Mutating a minibinder against a Psychrobacter EF-hand domain-containing protein

Target sequence: MNDDTKKKFTLLLEELINNAQPESRQIEINLELNKLSPDPFWSDYIFWSNKYVGEDGSINYEEFFDKISEYPKSNEYKTKSRILELAQKLIIRDFSKISEVDIVNEINKLSPDISWTNYLFVDKTCLNNDGSIDNEKFLNKIFKESWNENFR

Starting binder sequence: KLRKLTEEEKESLKKQVSSDLQDVAEAYRRALDDDDDDDDASGYSLHLLLQVAAQKVMLEARRSQ

Predicted structure:
Amino acid sequence: MNDDTKKKFTLLLEELINNAQPESRQIEINLELNKLSPDPFWSDYIFWSNKYVGEDGSINYEEFFDKISEYPKSNEYKTKSRILELAQKLIIRDFSKISEVDIVNEINKLSPDISWTNYLFVDKTCLNNDGSIDNEKFLNKIFKESWNENFR
Amino acid sequence: KLRKLTEEEKESLKKQVSSDLQDVAEAYRRALDDDDDDDDASGYSLHLLLQVAAQKVMLEARRSQ
């Protein structure tokens, strides 16, 4: 992440945390933070973890930015495998160990293409004739054709 | 500032958040499949709506002293 991006991220995150915001503003801030972050799990590191928060309640931004900047380098294979595992559970409706909502939320965090549901459930372009997922087509679609570098 | 959470608090909040997110996902799915509804309000992704819903719960818990 460059310094201008870090600065903008910091300002928006501090606004989100330190002030009561109406829901519409919370949505706007999160939309922008999602665009700025190279790691889709950035909010978990802040809101569900104590690791990047000091004893005074402030955020250690240096450690946090180092963490989210590493995501693209280290997790590609694991991310692809996890997306396929979760998508299979949605198709066969196997929610015995993880809820439908949690599955959708995790794929949303992992997928570089926010429209991945359309390829499986609306236009169905990544399904085989028998309704199973064409894994290679699905992964190529969400990682190659839909990843728009101009959003970065 | 954000206060730290205990593991017990995390488990309790996880259950509350999961229930709220289920309602959001169901409403989104209905809106996505509705061909007759011209009143689609926002067009926000499901990911964004779930993220904001969970954050509301976590911020309320972590701002409290």

The target was an EF-hand domain-containing protein from Psychrobacter, possibly a single domain of it, and the binder was a 65-residue minibinder with two helices. Nothing was measured here: every structure and outcome was a computed prediction.

The site on the target combined hydrophobic side chains (L16, I17, I27, L31, F47 and W48) with polar N30 and N34, acidic E23 and a loop from S49 to G57. The binder laid its second helix across this surface, with R62 and R63 hydrogen bonding to the target's backbone. Its first helix rested against the target's W48, and its N-terminal tail followed the loop. Each round mutated the best design so far, called the incumbent, and only an improvement was carried forward.

In round 1, for the binder carrying K1L+L21V+L46V, predicted association with the target was disfavored relative to the starting design. Leucine at position 1 kept the backbone hydrogen bond to the target's N18 and touched S58 as well as G57. Binder positions 21 and 46 made no lasting contact before or after. Valine suits helices less well than leucine, a possible cost, but the contacts did not explain the loss.

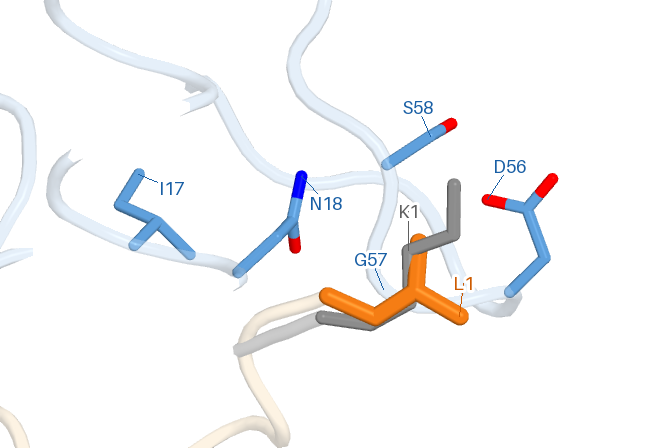
K1L near target N18, G57 and S58, with the old side chain in gray, the new one in orange and target residues in blue. In every panel, a dashed line is a polar contact in that particular model; the discussion ignores those that don't recur across predictions.

Where L2D+Q51I+M58F was made, in round 2, predicted affinity fell sharply. The variant could not be placed reliably on the target. In the incumbent, L2 lay against target I17 and V53, Q51 hydrogen bonded to target N30 and N34, and M58 met target F47 and W48. A charge on a hydrophobic patch, lost hydrogen bonds or an oversized ring could each have been responsible.

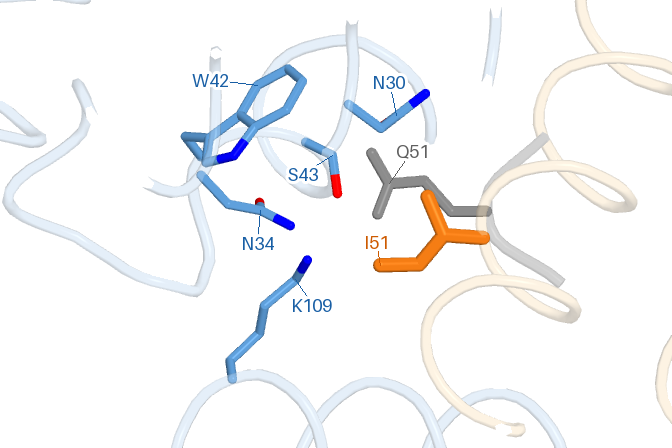
Q51I with target N30, N34, W42 and S43.

Relative to the incumbent, K1G in round 3 made the design a better predicted binder, and it was kept. Glycine preserved the hydrogen bond to the target's N18, which needed only backbone, and gave up the contact with G57. The binder's R62 also lost its bond to the target's S49 backbone. Since no contact was gained, the benefit may have come from glycine's freedom to adopt a more comfortable backbone shape.

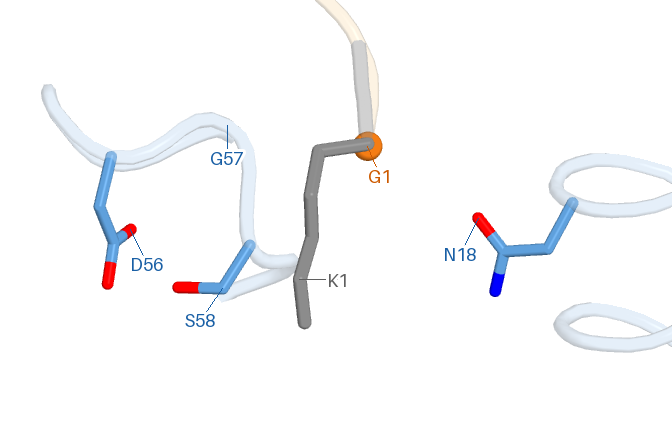
K1G with target N18, D56, G57 and S58.

Given L13Q+R63Y in round 4, the binder was expected to bind far worse. No dependable complex emerged. The binder's L13 had only grazed the target's W48, whereas R63 had hydrogen bonded to the backbone of target L16, I17 and N19. Tyrosine cannot match arginine's spread of hydrogen bond donors, though the damage could not be assigned to either mutation alone.

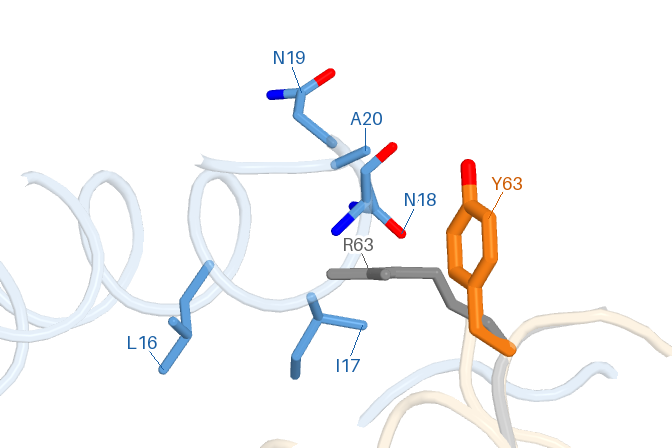
R63Y laid onto the earlier design's pose, near target L16, I17 and N19.

Put simply, L46M+Q55E in round 5 was predicted to make the binder stick less tightly. In the incumbent, Q55 hydrogen bonded to target N30 and S43 and leaned on F47. Glutamate kept the N30 and F47 contacts but lost S43, perhaps because a carboxylate cannot donate hydrogen bonds as an amide can. The binder's M46 also lacked the contact that L46 now made with target W147, so either change could have mattered.

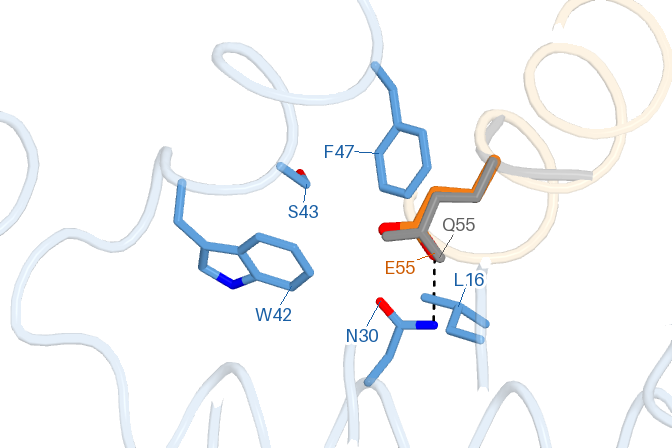
Q55E with target N30, S43 and F47.

In round 6, the L13E variant's affinity was estimated to be lower than the incumbent's. Both side chains only brushed the target's W48, yet the binder shifted on the target, and its R62 regained the bond to target S49. A charge at this edge of the interface may have disturbed how the first helix sat.

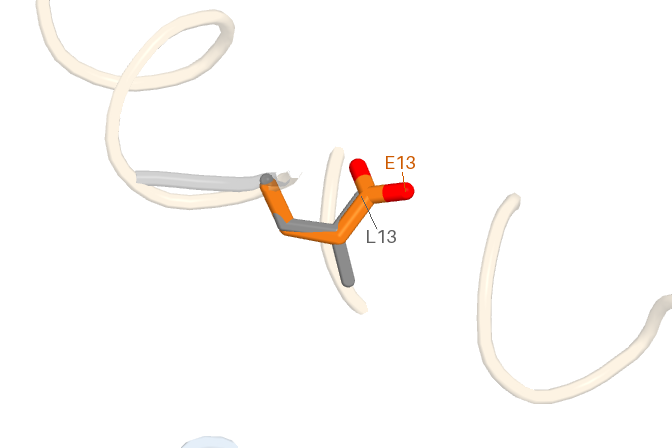
L13E, with the old binder laid onto the new pose and no target residue near enough to draw.

For the binder carrying M58L+S64I in round 7, modelled association was favored over the incumbent, and both mutations were carried forward. Leucine sat against target F47 and W48 as methionine had, and its less flexible side chain may have suited those rings. The binder's I64 made glancing contact with target D56 and G57, where serine had made no steady contact, and its R63 settled against target I17. Neither mutation could be credited separately.

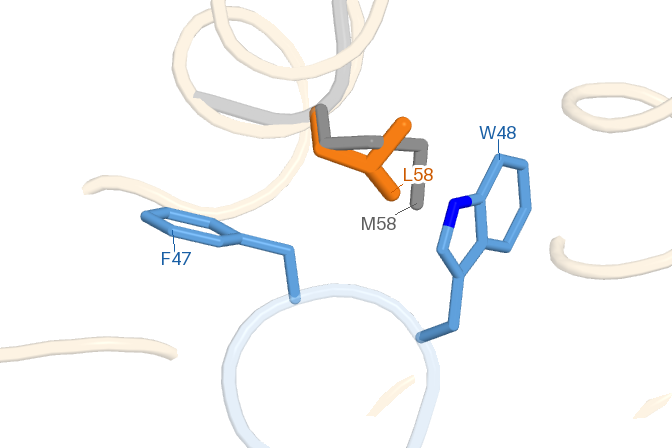
M58L with target F47 and W48.

Where D40P was made, in round 8, predicted affinity was roughly preserved, and the incumbent stayed. Neither residue at this binder loop position engaged the target, which probably explained why proline was tolerated. The binder's K56 lost its contact with target Q26 at no evident cost.

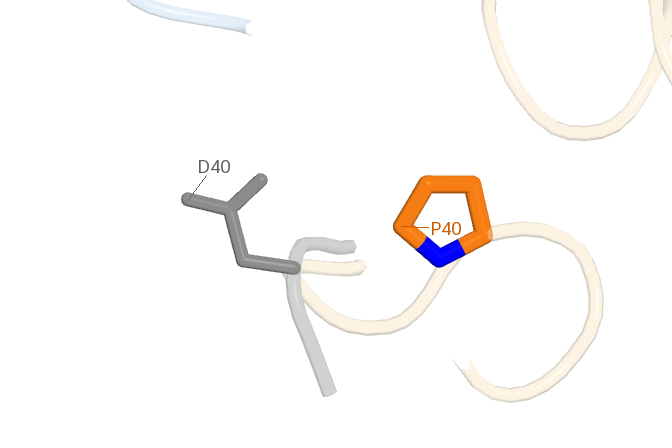
D40P, with the old binder laid onto the new pose and no target residue within drawing range.

Relative to the incumbent, G1K+D35G+A53V in round 9 made a far poorer predicted binder. Lysine restored the contact with target G57, while binder positions 35 and 53 stayed out of the interface. The binder gained a salt bridge from R29 to target E100 and a contact from H47 to target N108, but its R63 no longer rested on target I17. Undoing K1G plausibly contributed, and the other mutations may have unsettled the fold. Added contacts clearly did not guarantee a better design.

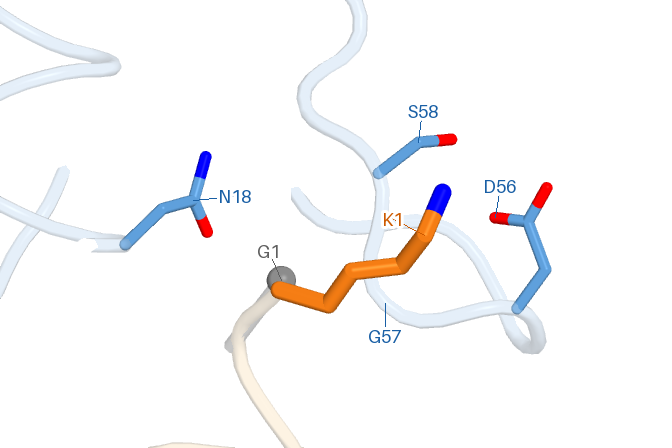
G1K near target N18 and G57, with the old binder laid onto the new pose.

Given K4E+L48I+R62K in round 10, the binder was expected to bind worse. K4E replaced a salt bridge to the target's E55 with neighboring negative charges. R62K kept the hydrogen bonds to the backbone of target I46 and F47 but lost the one to N50, while L48I retained contact with target I27, N30 and L31. The binder's Q51 and Q55 also lost hold of target S43. Charge repulsion and lysine's more limited hydrogen bonding were both reasonable suspects.

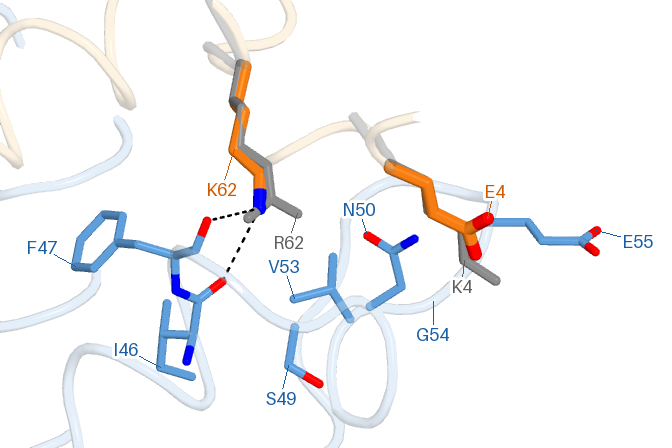
R62K and K4E near target I46, F47, N50 and E55, with the old binder laid onto the new pose.

Put simply, Q51A+Q55H+K56Y in round 11 was predicted to make the binder stick much less tightly. Its position on the target became uncertain. The replaced glutamines had between them hydrogen bonded to target N30, N34 and S43, and the lysine had formed a salt bridge with target E23. Changing so much of the second helix's polar face at once probably left those partners poorly matched.

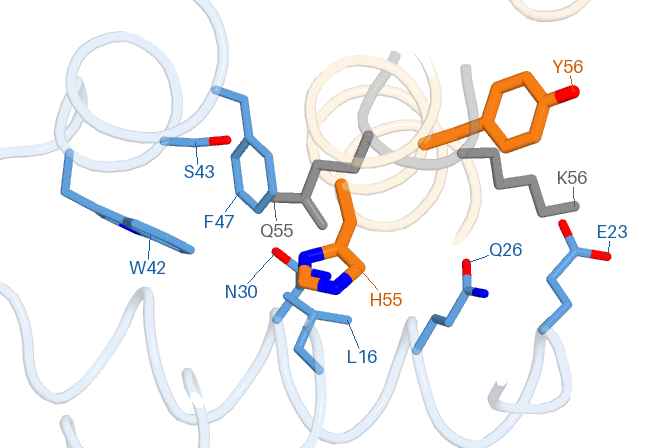
Q55H and K56Y laid onto the earlier design's pose, near target E23, Q26, N30 and S43.

In round 12, the L13A+K56R variant's affinity was estimated to be close to the incumbent's, so it was not adopted. Alanine still touched the target's W48, as the incumbent's leucine did. Arginine stayed against target E23 and Q26, exchanging the E23 salt bridge for a hydrogen bond to Q26. That salt bridge therefore seemed replaceable.

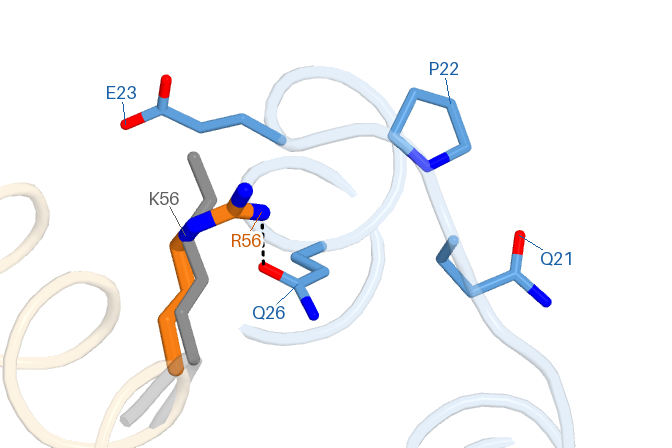
K56R near target E23 and Q26, with the old binder laid onto the new pose.

For the binder carrying L13K+Y44W in round 13, computed association was strongly disfavored relative to the incumbent. Lysine only skimmed the target's W48, while tryptophan met target I27 as tyrosine had. The binder shifted, and its Q51 and Q55 lost contact with target S43. As with L13E, a charge at position 13 came with a changed pose, although the larger ring at position 44 could also have caused it.

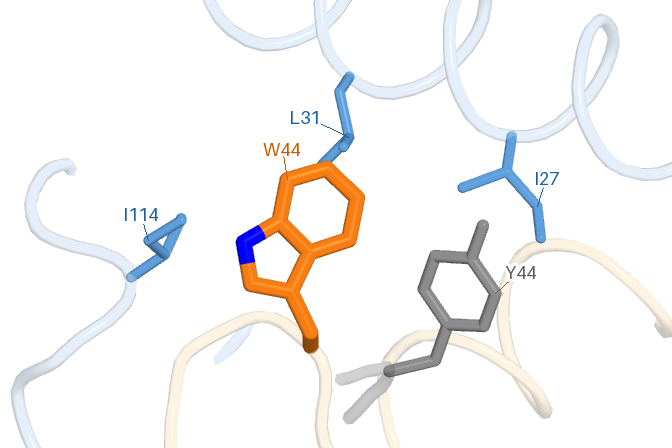
Y44W near target I27, L31 and I114, with the old binder laid onto the new pose.

Where L58Q was made, in round 14, predicted affinity dropped steeply. No trustworthy bound arrangement was found. This lone mutation put a polar amide where leucine had covered the target's F47 and W48. Since both methionine and leucine had been accommodated there, the likeliest reading was that these aromatic rings needed a hydrophobic partner.

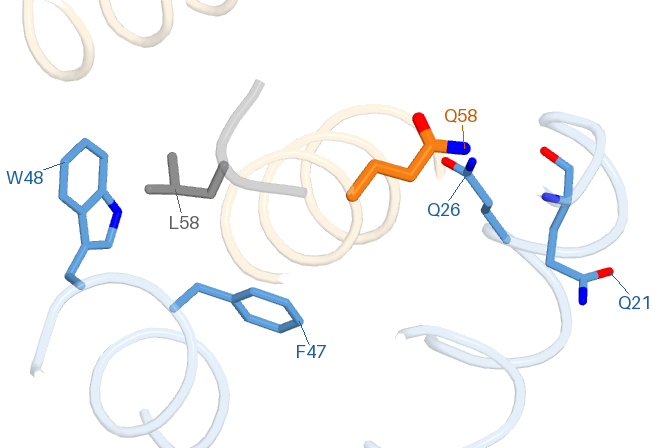
L58Q laid onto the earlier design's pose, near target F47 and W48.

Relative to the incumbent, R62T+R63M in round 15 made a much poorer predicted binder. Threonine made no stable contact, forfeiting the hydrogen bonds to target I46, F47 and N50. Methionine lay against target I17 and N19 but could not bond to their backbone. Exposed backbone carbonyls suit long hydrogen bond donors, and hydrophobic contact apparently did not make up for removing both arginines.

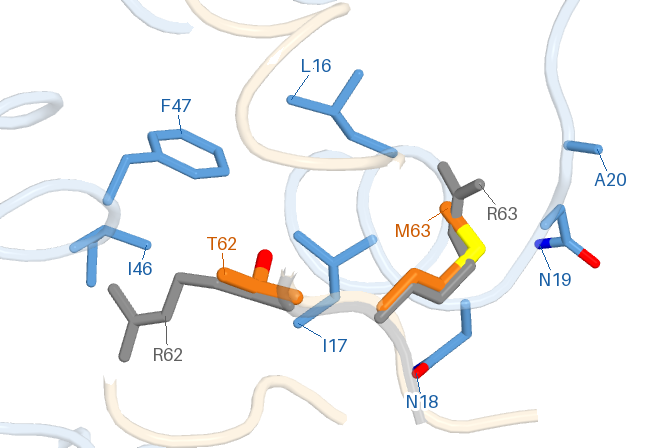
R63M and R62T with target L16, I17, N19, I46 and F47.

Given K14R+R63S in round 16, the binder was expected to bind about as well as before, and the incumbent remained. Arginine at position 14 kept the contact with target W48. Serine at position 63 lost the backbone hydrogen bonds and scarcely reached target I17. Unless K14R compensated, those bonds were dispensable, which pointed to R62T in round 15 and suggested that round 4 involved more than their loss.

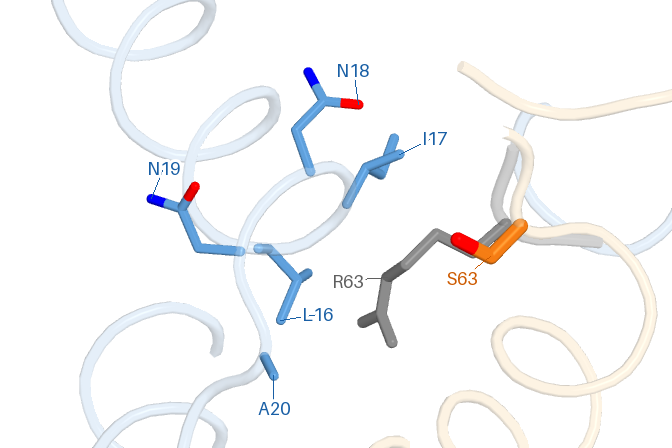
R63S with target L16, I17 and N19.

Put simply, L13A+I64A in round 17 was predicted to make the binder stick less tightly. The binder's A13 still met target W48, but A64 lost the light contact with target D56 and G57, and R63 stopped leaning on target I17. L13A had been tolerated alongside K56R, so suspicion fell on I64A, though K56R might have masked a cost earlier.

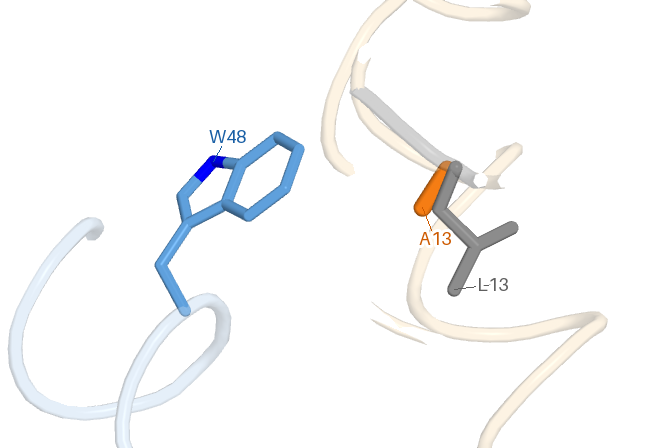
L13A near target W48, with the old binder laid onto the new pose.

In round 18, the L21Q+L48V+K56R variant's affinity was estimated to be higher than the incumbent's, and all three mutations were kept. The binder's Q21 came into faint contact with target F151, and V48 met target I27, N30 and L31 just as leucine had. Its R56 only grazed target E23 and Q26, without the salt bridge, and its L59 lost contact with target L16. These contacts did not explain the gain.

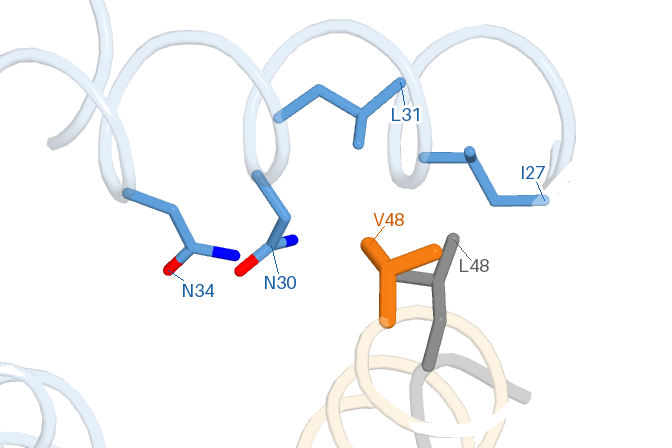
L48V with target I27, N30, L31 and N34.

For the binder carrying R62I+R63L in round 19, predicted association was heavily disfavored relative to the incumbent. The variant had no reliable placement. Neither aliphatic side chain could supply the hydrogen bonds that the arginines had made to the target's backbone, a plausible cause that agreed with round 15.

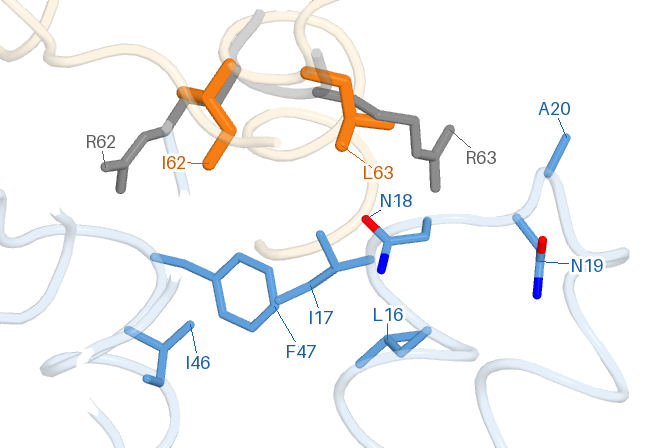
R62I and R63L laid onto the earlier design's pose, near target L16, I17, N19, I46 and F47.

The best design overall came from round 18 and carried K1G+L21Q+L48V+K56R+M58L+S64I. It was predicted to bind far better than the starting design, and its interface was modelled with confidence.

Final binder sequence: GLRKLTEEEKESLKKQVSSDQQDVAEAYRRALDDDDDDDDASGYSLHVLLQVAAQRVLLEARRIQ

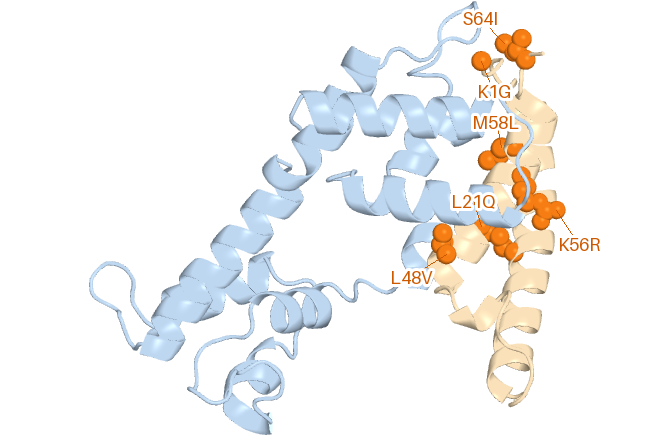
The whole final complex, with the target in pale blue, the binder in pale orange and side chains that differ from the start as orange spheres.

The predictions favored a binder that covered the target's F47 and W48 with hydrophobic surface. The clearest case was binder position 58, where leucine served well and glutamine did not. Beside it, the binder's L59 met target I17 and F47, while its K10, L13, K14 and V17 gathered around target W48. The binder's Y44, V48 and V52 covered a second patch around target I27.

The favored polar contacts came from binder glutamines at 51 and 55, facing target N30, N34 and S43, and from arginine at 62, bonding to target N50 and the backbone of I46 and F47, although the evidence for these came from combined mutations. In the tail, the best design had glycine at 1, hydrophobic leucine at 2 and a positive charge at 4 opposite target E55. Binder position 56 accepted lysine or arginine, position 63 accepted serine in a variant that retained R62, and isoleucine at 64 may have helped. The changes to avoid, according to the predictions, were a polar residue at 58, a charge at 13 and the loss of both arginines at 62 and 63, along with, less certainly, acidic residues at 2, 4 or 55.